Substitutions in a minibinder against Carrier domain-containing protein

Target, Carrier domain-containing protein: MWDPQFEQILRDYLPFLSADEPLTEDINLREHGLDSLAMVELLANLENAFAVRFVDEALKLETFQSPGVLWSTLSGLTAANA

Starting minibinder: PSPRERREIILLMIKRAVHFFVLRVKEEGAPPEETARELVRKFSKKVGSPEGTALLEKLLKEKIRELQ

This is the structural model for those sequences.
């Protein structure tokens, strides 16, 4: 569904998701430990790994509600830079 | 990264941290003082920039006054 590197990066910021739990597209990221600083760090890592920059429209709480929404946002930015 | 590049990265982190802080308070009802204290504490531990931590704390206090 998404690039394996995306999942590797995202899991580092979900301390309440067990290593043996699947990262499904609809899990609640904040319930799994994604706080404000983690969102900032996650953005930086994704920007570096995928050579994109999140712009103002993407810097909203909805973007970080679930892996599905975050990946969709990231994919749109990657396509726009291609 | 160069010292200049590191400073620019830290300033962007601070700007984004303040941005998400405001959204959490306004949209999710996060308690402002407790949320700011936790954010400053984690920033100090993970980033380790005393000057950046002081700036973050100053900006969060300003935002709390604005939200009152």
């Amino acid at each position: 569904m998404w690039d394996p590197q995306f999942e590797q990066i995202l899991r580092d910021y979900l301390p309440f998701l067990s290593a043996d739990e699947p990262l499904t597209e609809d899990i609640n990221l904040r319930e799994h430990g994604l706080d404000s600083l983690a969102m900032v760090e996650l953005l930086a890592n994704l920007e570096n790994a995928f050579a994109v920059r999140f712009v103002d429209e993407a810097l909203k709480l909805e973007t970080f509600q679930s892996p599905g929404v975050l990946w969709s946002t990231l994919s749109g930015l990657t396509a726009a830079n291609a | 990264p160069s010292p200049r590049e590191r400073r620019e990265i830290i300033l962007l982190m601070i700007k984004r941290a303040v941005h998400f802080f405001v959204l959490r308070v306004k949209e999710e009802g996060a308690p402002p003082e407790e949320t700011a204290r936790e954010l400053v504490r984690k920033f100090s531990k993970k980033v380790g920039s005393p000057e950046g931590t002081a700036l973050l704390e100053k900006l969060l206090k300003e935002k709390i006054r604005e939200l009152q």

All structures and binding changes described here are a model's predictions, not measurements.

1. Q: Each step modifies the reference, meaning the best design so far, which is initially the starting minibinder. Binder E28, in the first helix, forms a salt bridge with target R30 and rests against target L61. What does E28→D do?

A: It is expected to reduce affinity, so E28 stays. Aspartate keeps the salt bridge but loses L61, probably because it is one carbon shorter. Binder R24 also ends up near the like-charged R30, and binder R16 loses a hydrogen bond to the backbone of target F54.

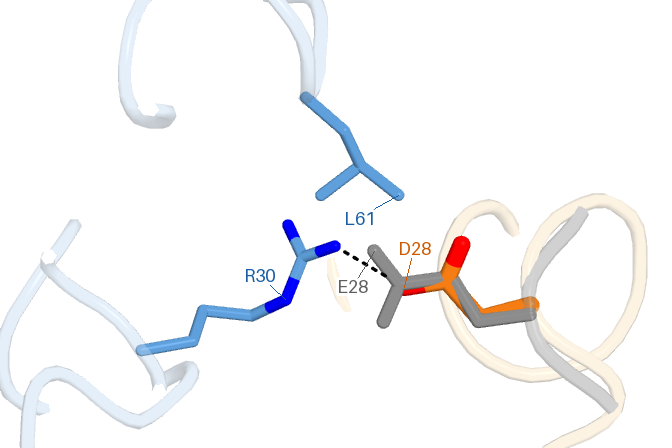
E28→D beside target R30 and L61, with the old side chain in gray, the new one in orange and target residues in blue. Throughout, dashed lines are the polar contacts of just the one model drawn; the text counts only contacts that most of the models share.

2. Q: E28→Q keeps the length of the side chain that reaches target R30 and L61 but removes its charge. How does binding respond?

A: Computed binding goes down sharply, and the substitution is dropped. The model cannot place this variant with confidence. Since the charged aspartate costs less, pairing with R30 appears to matter more than length.

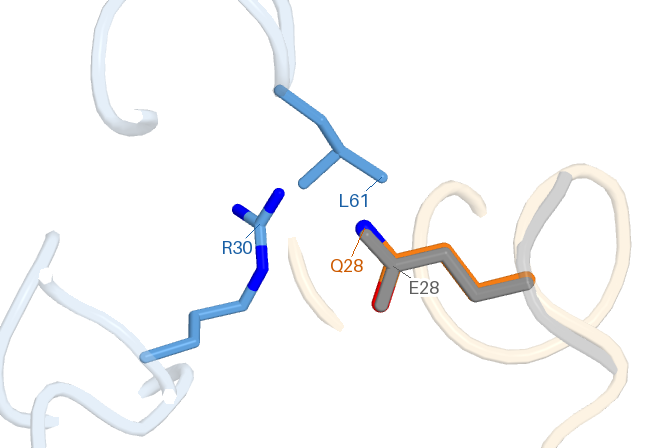
E28→Q laid onto the reference pose, with target R30 and L61.

3. Q: Binder L12, in the first helix, only grazes target R53. What follows from L12→D?

A: Predicted affinity increases, and this variant becomes the reference. D12 forms a salt bridge with R53, a loop residue. The gain likely comes from giving that positive charge a partner, which leucine cannot do.

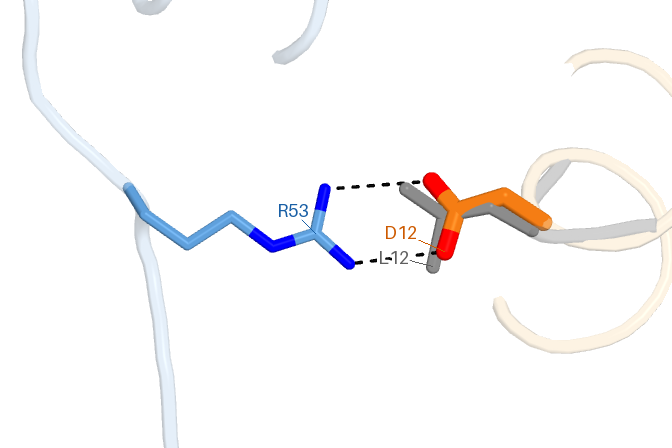
L12→D with target R53.

4. Q: Binder R16 lies against target V40 and L43, forms a salt bridge with E47 and hydrogen-bonds to the F54 backbone, while sitting near the like-charged R53. What happens with R16→E?

A: The substitution is predicted to be severely damaging, so R16 remains. No reliable pose emerges. Glutamate might suit R53, but it would repel E47 and cannot donate the hydrogen bond, which plausibly outweighs any benefit.

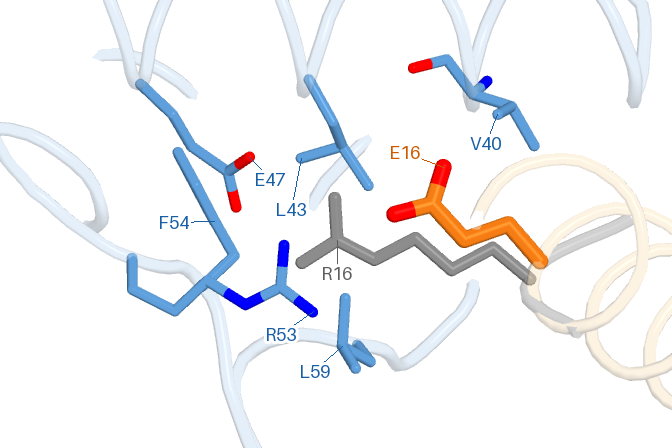
R16→E laid onto the reference pose, with target V40, L43, E47, R53, F54 and L59.

5. Q: Binder K26, in the first helix, makes no consistent contact with the target. What is the effect of K26→L?

A: It is predicted to be tolerated, with essentially no change, and the reference keeps K26. Leucine does not engage the target either, which probably explains the indifference.

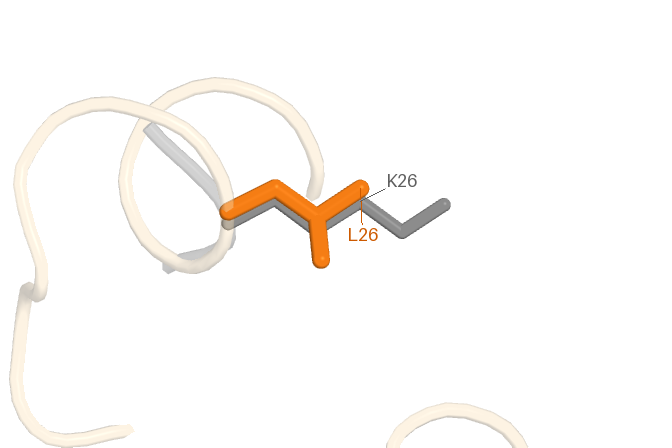
K26→L, with no target residue close enough to be drawn.

6. Q: Binder H19 hydrogen-bonds to the backbone of target L59, in a loop. How does H19→V fare?

A: Predicted affinity decreases greatly, and histidine is retained. Valine scarcely reaches L59, although binder L23 picks up a contact with target K60. The likely cost is the hydrogen bond, which a short, nonpolar side chain cannot make.

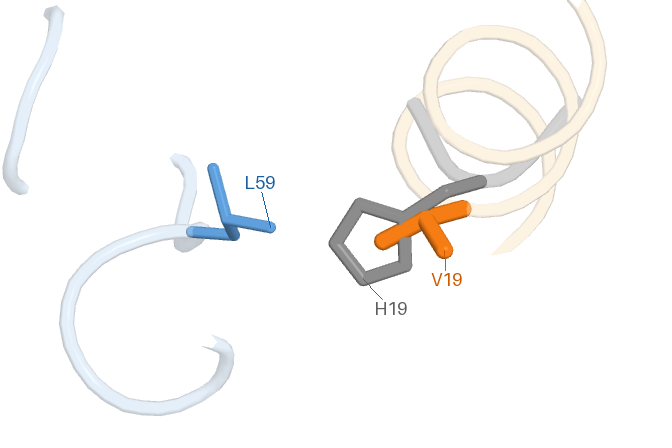
H19→V with target L59.

7. Q: In the binder's second helix, F43 packs against target L37. What does F43→M change?

A: Computed binding goes down, so F43 stays. Methionine makes only glancing contact with L37. A broad, rigid ring may cover this leucine better than a narrow, flexible chain does.

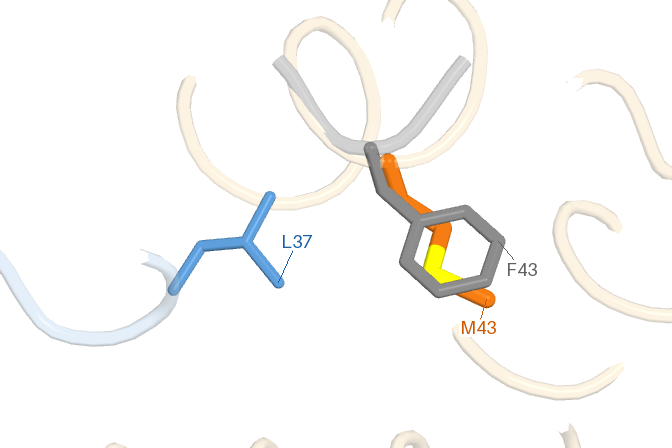
F43→M with target L37.

8. Q: Binder E27 touches target L61 and lies near the like-charged E62, while binder E28 contacts target R30 and L61. What comes of E27→I/E28→Y?

A: The pair is expected to reduce affinity strongly and is discarded. Its binding mode is too uncertain to yield contacts. Losing the charge at position 28 could be enough, as step 2 suggests, but the two effects cannot be separated.

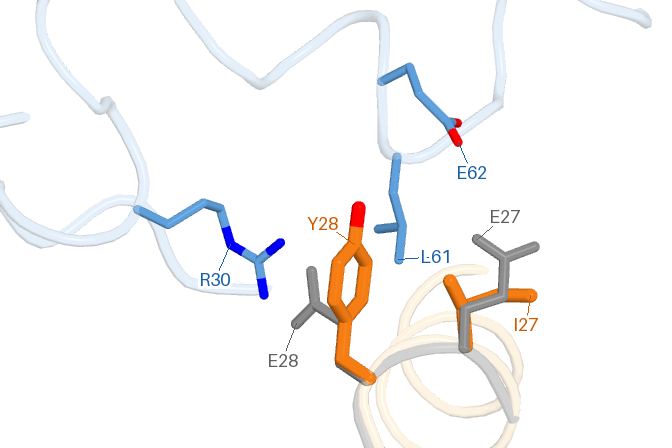
E27→I/E28→Y laid onto the reference pose, with target R30, L61 and E62.

9. Q: E28→R reverses the charge of the binder residue that pairs with target R30 and leans on L61. What is the result?

A: A large loss of affinity is predicted, and E28 is kept. The model finds no trustworthy arrangement for the complex. Arginine would face another arginine, and all the variants at this position fit a need for negative charge.

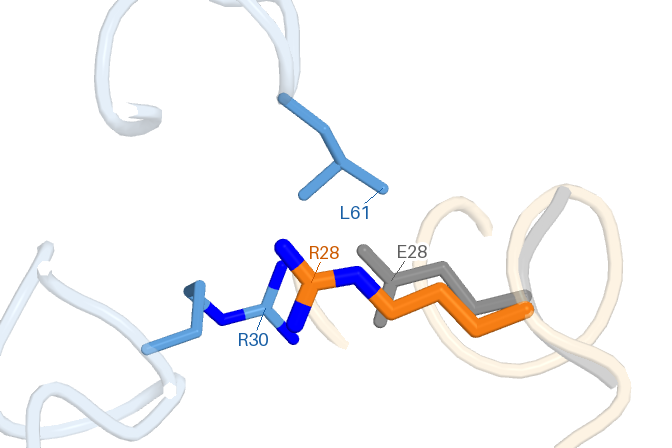
E28→R laid onto the reference pose, with target R30 and L61.

10. Q: Binder A17, in the first helix, just brushes target V40. What does A17→D do to binding?

A: Computed binding goes down steeply, so the reference is unchanged. The variant has no dependable pose. Aspartate would probably be pressed against a hydrophobic surface, giving up water without gaining a charged partner.

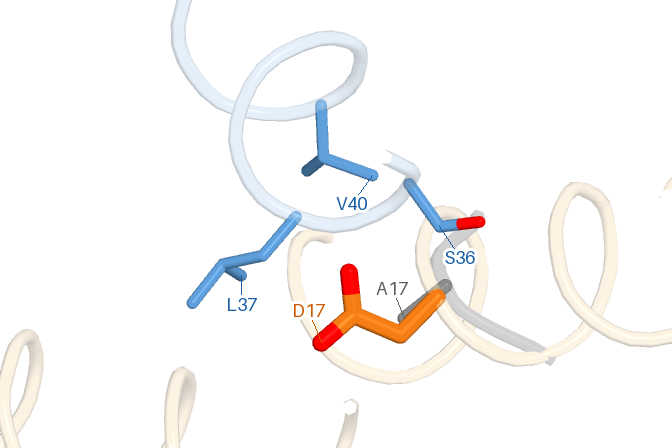
A17→D laid onto the reference pose, with target S36, L37 and V40.

11. Q: Binder K42, in the second helix, forms a salt bridge with target D35. How does K42→R compare?

A: Predicted affinity decreases, and lysine stays. Arginine makes the same salt bridge, so the contacts do not explain the difference.

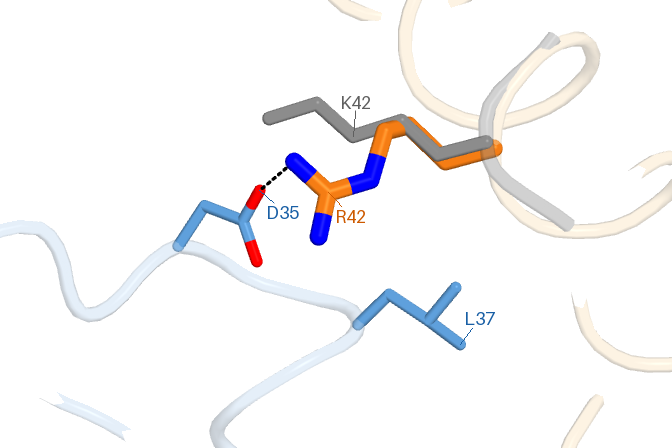
K42→R with target D35 and L37.

12. Q: Binder D12 pairs with target R53, and binder K46, in the second helix, pairs with target E41 while touching L37. What happens with D12→N/K46→H?

A: Together they are predicted to be highly damaging, and neither is kept. N12 hardly meets R53, and H46 retains L37 but loses E41. Binder H19 gains some packing against target L59. The loss of two salt bridges is the likely cause, though the share of each is unknown.

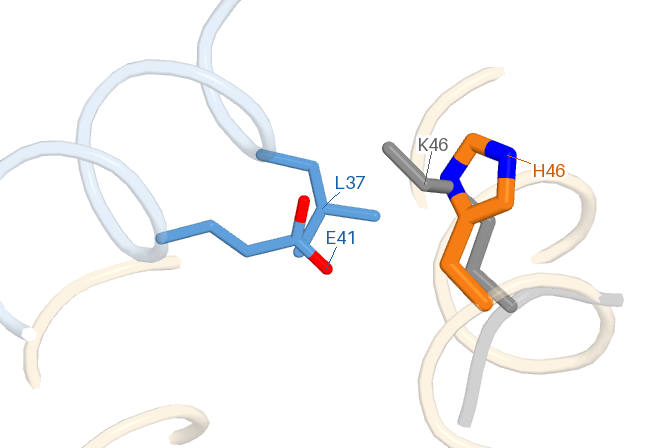
K46→H with target L37 and E41.

13. Q: Binder R24, in the first helix, rests on target L61. What is the outcome of R24→P?

A: It is expected to reduce affinity greatly and is set aside. Proline loses L61 and only skims target R30 and S36. Binder F20 gains packing and a backbone hydrogen bond with S36, while binder K46 leaves target L37. Lacking a backbone NH, proline may distort the helix that carries most of the interface.

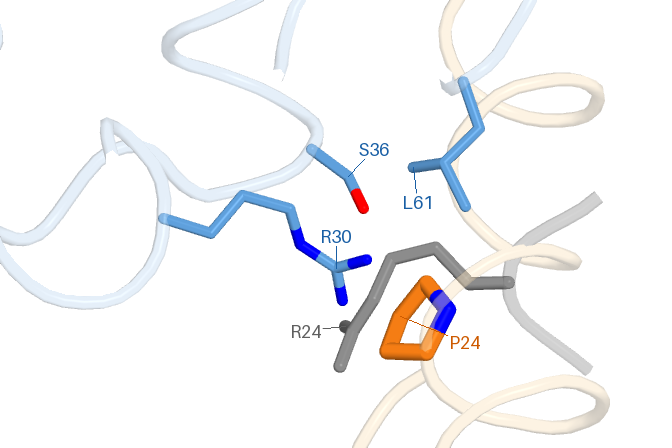
R24→P with target R30, S36 and L61.

14. Q: Binder M13 sits against target V40, and binder R24 against target L61. How does M13→Y/R24→Y perform?

A: Predicted affinity falls a long way, so both original residues remain. Y13 touches target L37, V40 and E41, hydrogen-bonding to the last. Y24 touches target R30, S36, M39 and L61 and hydrogen-bonds to the L34 backbone. However, binder R16 loses target L43, and binder F43 and K46 both lose L37. The added bulk may disrupt existing packing, but neither tyrosine can be singled out.

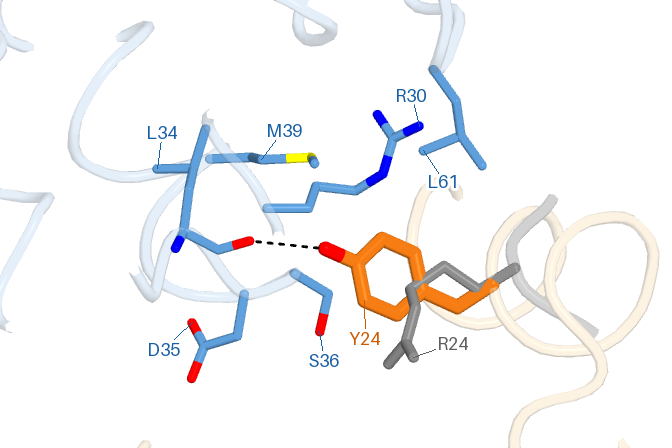
R24→Y with target R30, L34, D35, S36, M39 and L61.

15. Q: Binder R16 engages target V40, L43, E47 and F54, while binder E27 touches target L61 near E62. What follows from R16→H/E27→S?

A: Computed binding goes down markedly, and the pair is not adopted. The complex cannot be modelled confidently. Histidine is shorter than arginine and mostly neutral, so it may fail to pair with E47. That would agree with step 4, although S27 could also contribute.

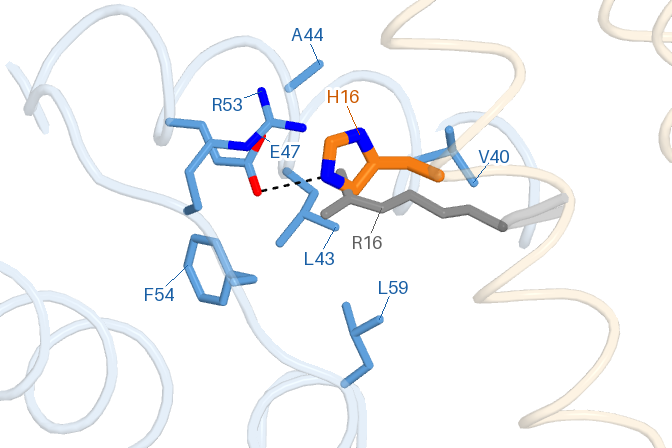
R16→H with target V40, L43, A44, E47, R53, F54 and L59.

16. Q: Binder R24 contacts target L61, and binder K46 contacts target L37 and E41. What is the effect of R24→Q/K46→R?

A: The combination is expected to enhance affinity and becomes the reference, alongside D12. R46 keeps both contacts and adds a salt bridge with target D35, while Q24 lightly touches target S36 and L61. Binder H19 gains packing against target L59, whereas binder F20 loses target M39 and binder L39 loses target L37. The extra salt bridge could help, as could removing a positive charge near target R30, but neither substitution is tested alone.

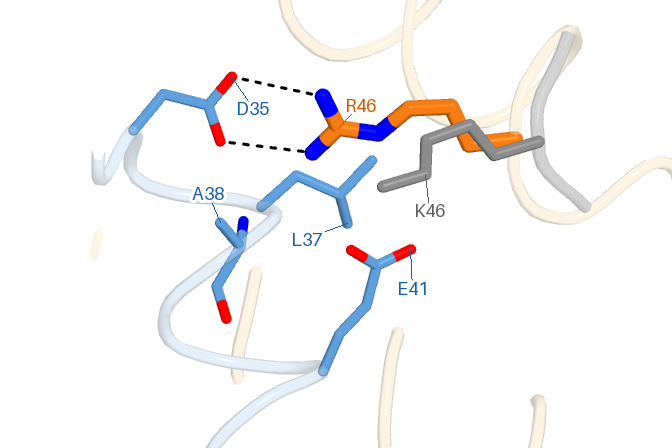
K46→R with target D35, L37, A38 and E41.

17. Q: Binder A17 still makes only marginal contact with target V40. What does A17→L do?

A: It is predicted to be advantageous and joins the reference. Leucine nestles against both L37 and V40 of the target, although binder F43 loses its L37 contact. Taken with step 10, this suggests a hydrophobic patch that alanine underfills and aspartate cannot suit.

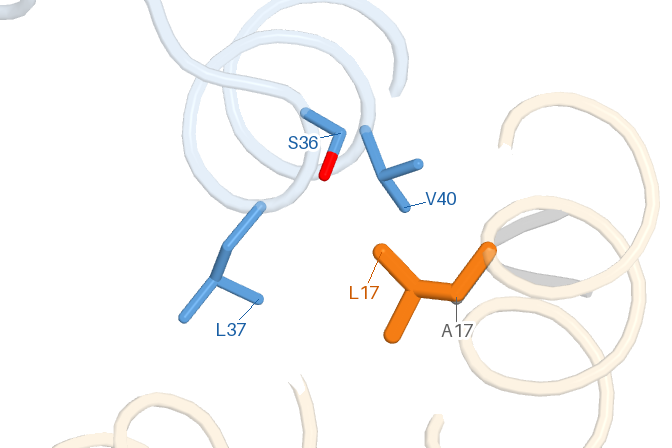
A17→L with target S36, L37 and V40.

18. Q: Binder L23, in the first helix, packs against target L61. How does binding respond to L23→F?

A: Predicted affinity decreases, so L23 stays. Phenylalanine keeps L61 and adds target K60, and binder L17 now touches target S36. These gains do not account for the decline, though the ring may fit the loop less comfortably.

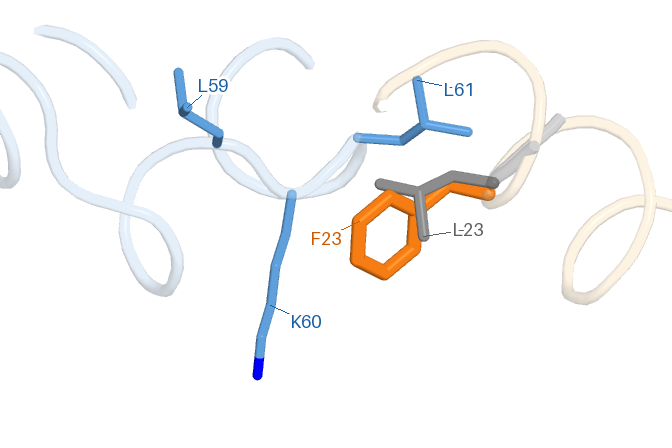
L23→F with target L59, K60 and L61.

19. Q: In the current reference, binder Q24 lies against target L61. What comes of Q24→I?

A: It is predicted to be very damaging, and Q24 is retained. Isoleucine contacts target S36 instead, and the pose shifts. Binder R16 gains packing with target R53, and binder F20 and E27 with L61, but binder M13 and R16 lose target V40, and binder L17 loses target L37. Given the proline and tyrosine variants, this position may favor a flexible, unbranched side chain.

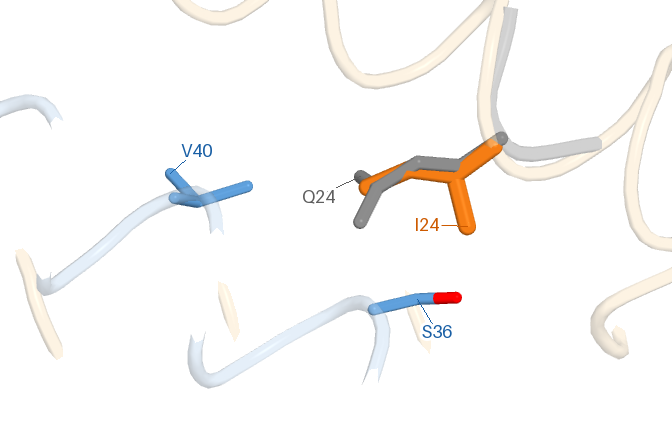
Q24→I with target S36 and V40, the old binder laid onto the new pose.

The best design overall is the reference from step 17, carrying L12→D/A17→L/R24→Q/K46→R. Its interface is modelled with confidence, and its predicted binding is far better than that of the starting design.

Final minibinder: PSPRERREIILDMIKRLVHFFVLQVKEEGAPPEETARELVRKFSKRVGSPEGTALLEKLLKEKIRELQ

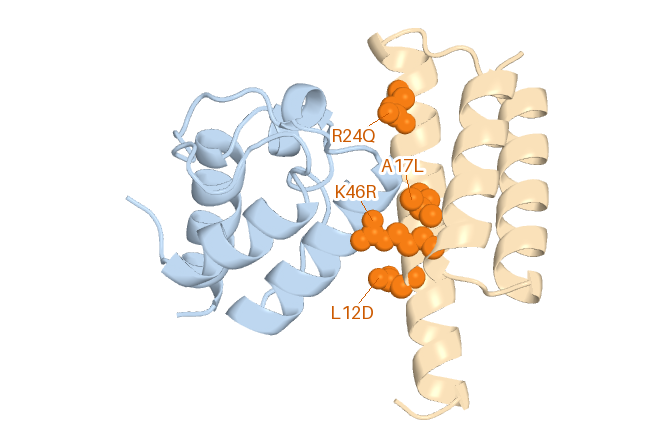
The final complex, with the target in pale blue, the binder in pale orange and the side chains that differ from the start as orange spheres.

For this target, the predictions favor a hydrophobic center ringed by matched charges. Binder M13 and L17 cover target V40, with L17 also reaching L37. Binder F20, never substituted, contacts target M39, V40, L43, L59 and F64 in the final model. Leucine is preferred to phenylalanine at binder position 23, beside target L61, and phenylalanine to methionine at position 43, although that comparison precedes L17.

Around this center, the favored binder residues are aspartate at 12 for target R53, arginine at 16 for E47 and the F54 backbone, histidine at 19 for the L59 backbone, glutamate at 28 for R30 and L61, and lysine at 42 for D35. Arginine at 46, paired with target E41, is favored together with glutamine at 24, though its additional bridge to D35 is absent from the final model.

The predictions argue against removing or reversing the charge at binder positions 16 and 28, placing an acid at 17, losing the hydrogen bond at 19, and putting proline or isoleucine at 24. They also disfavor tyrosines at 13 and 24 together, where added contacts come at the expense of existing ones.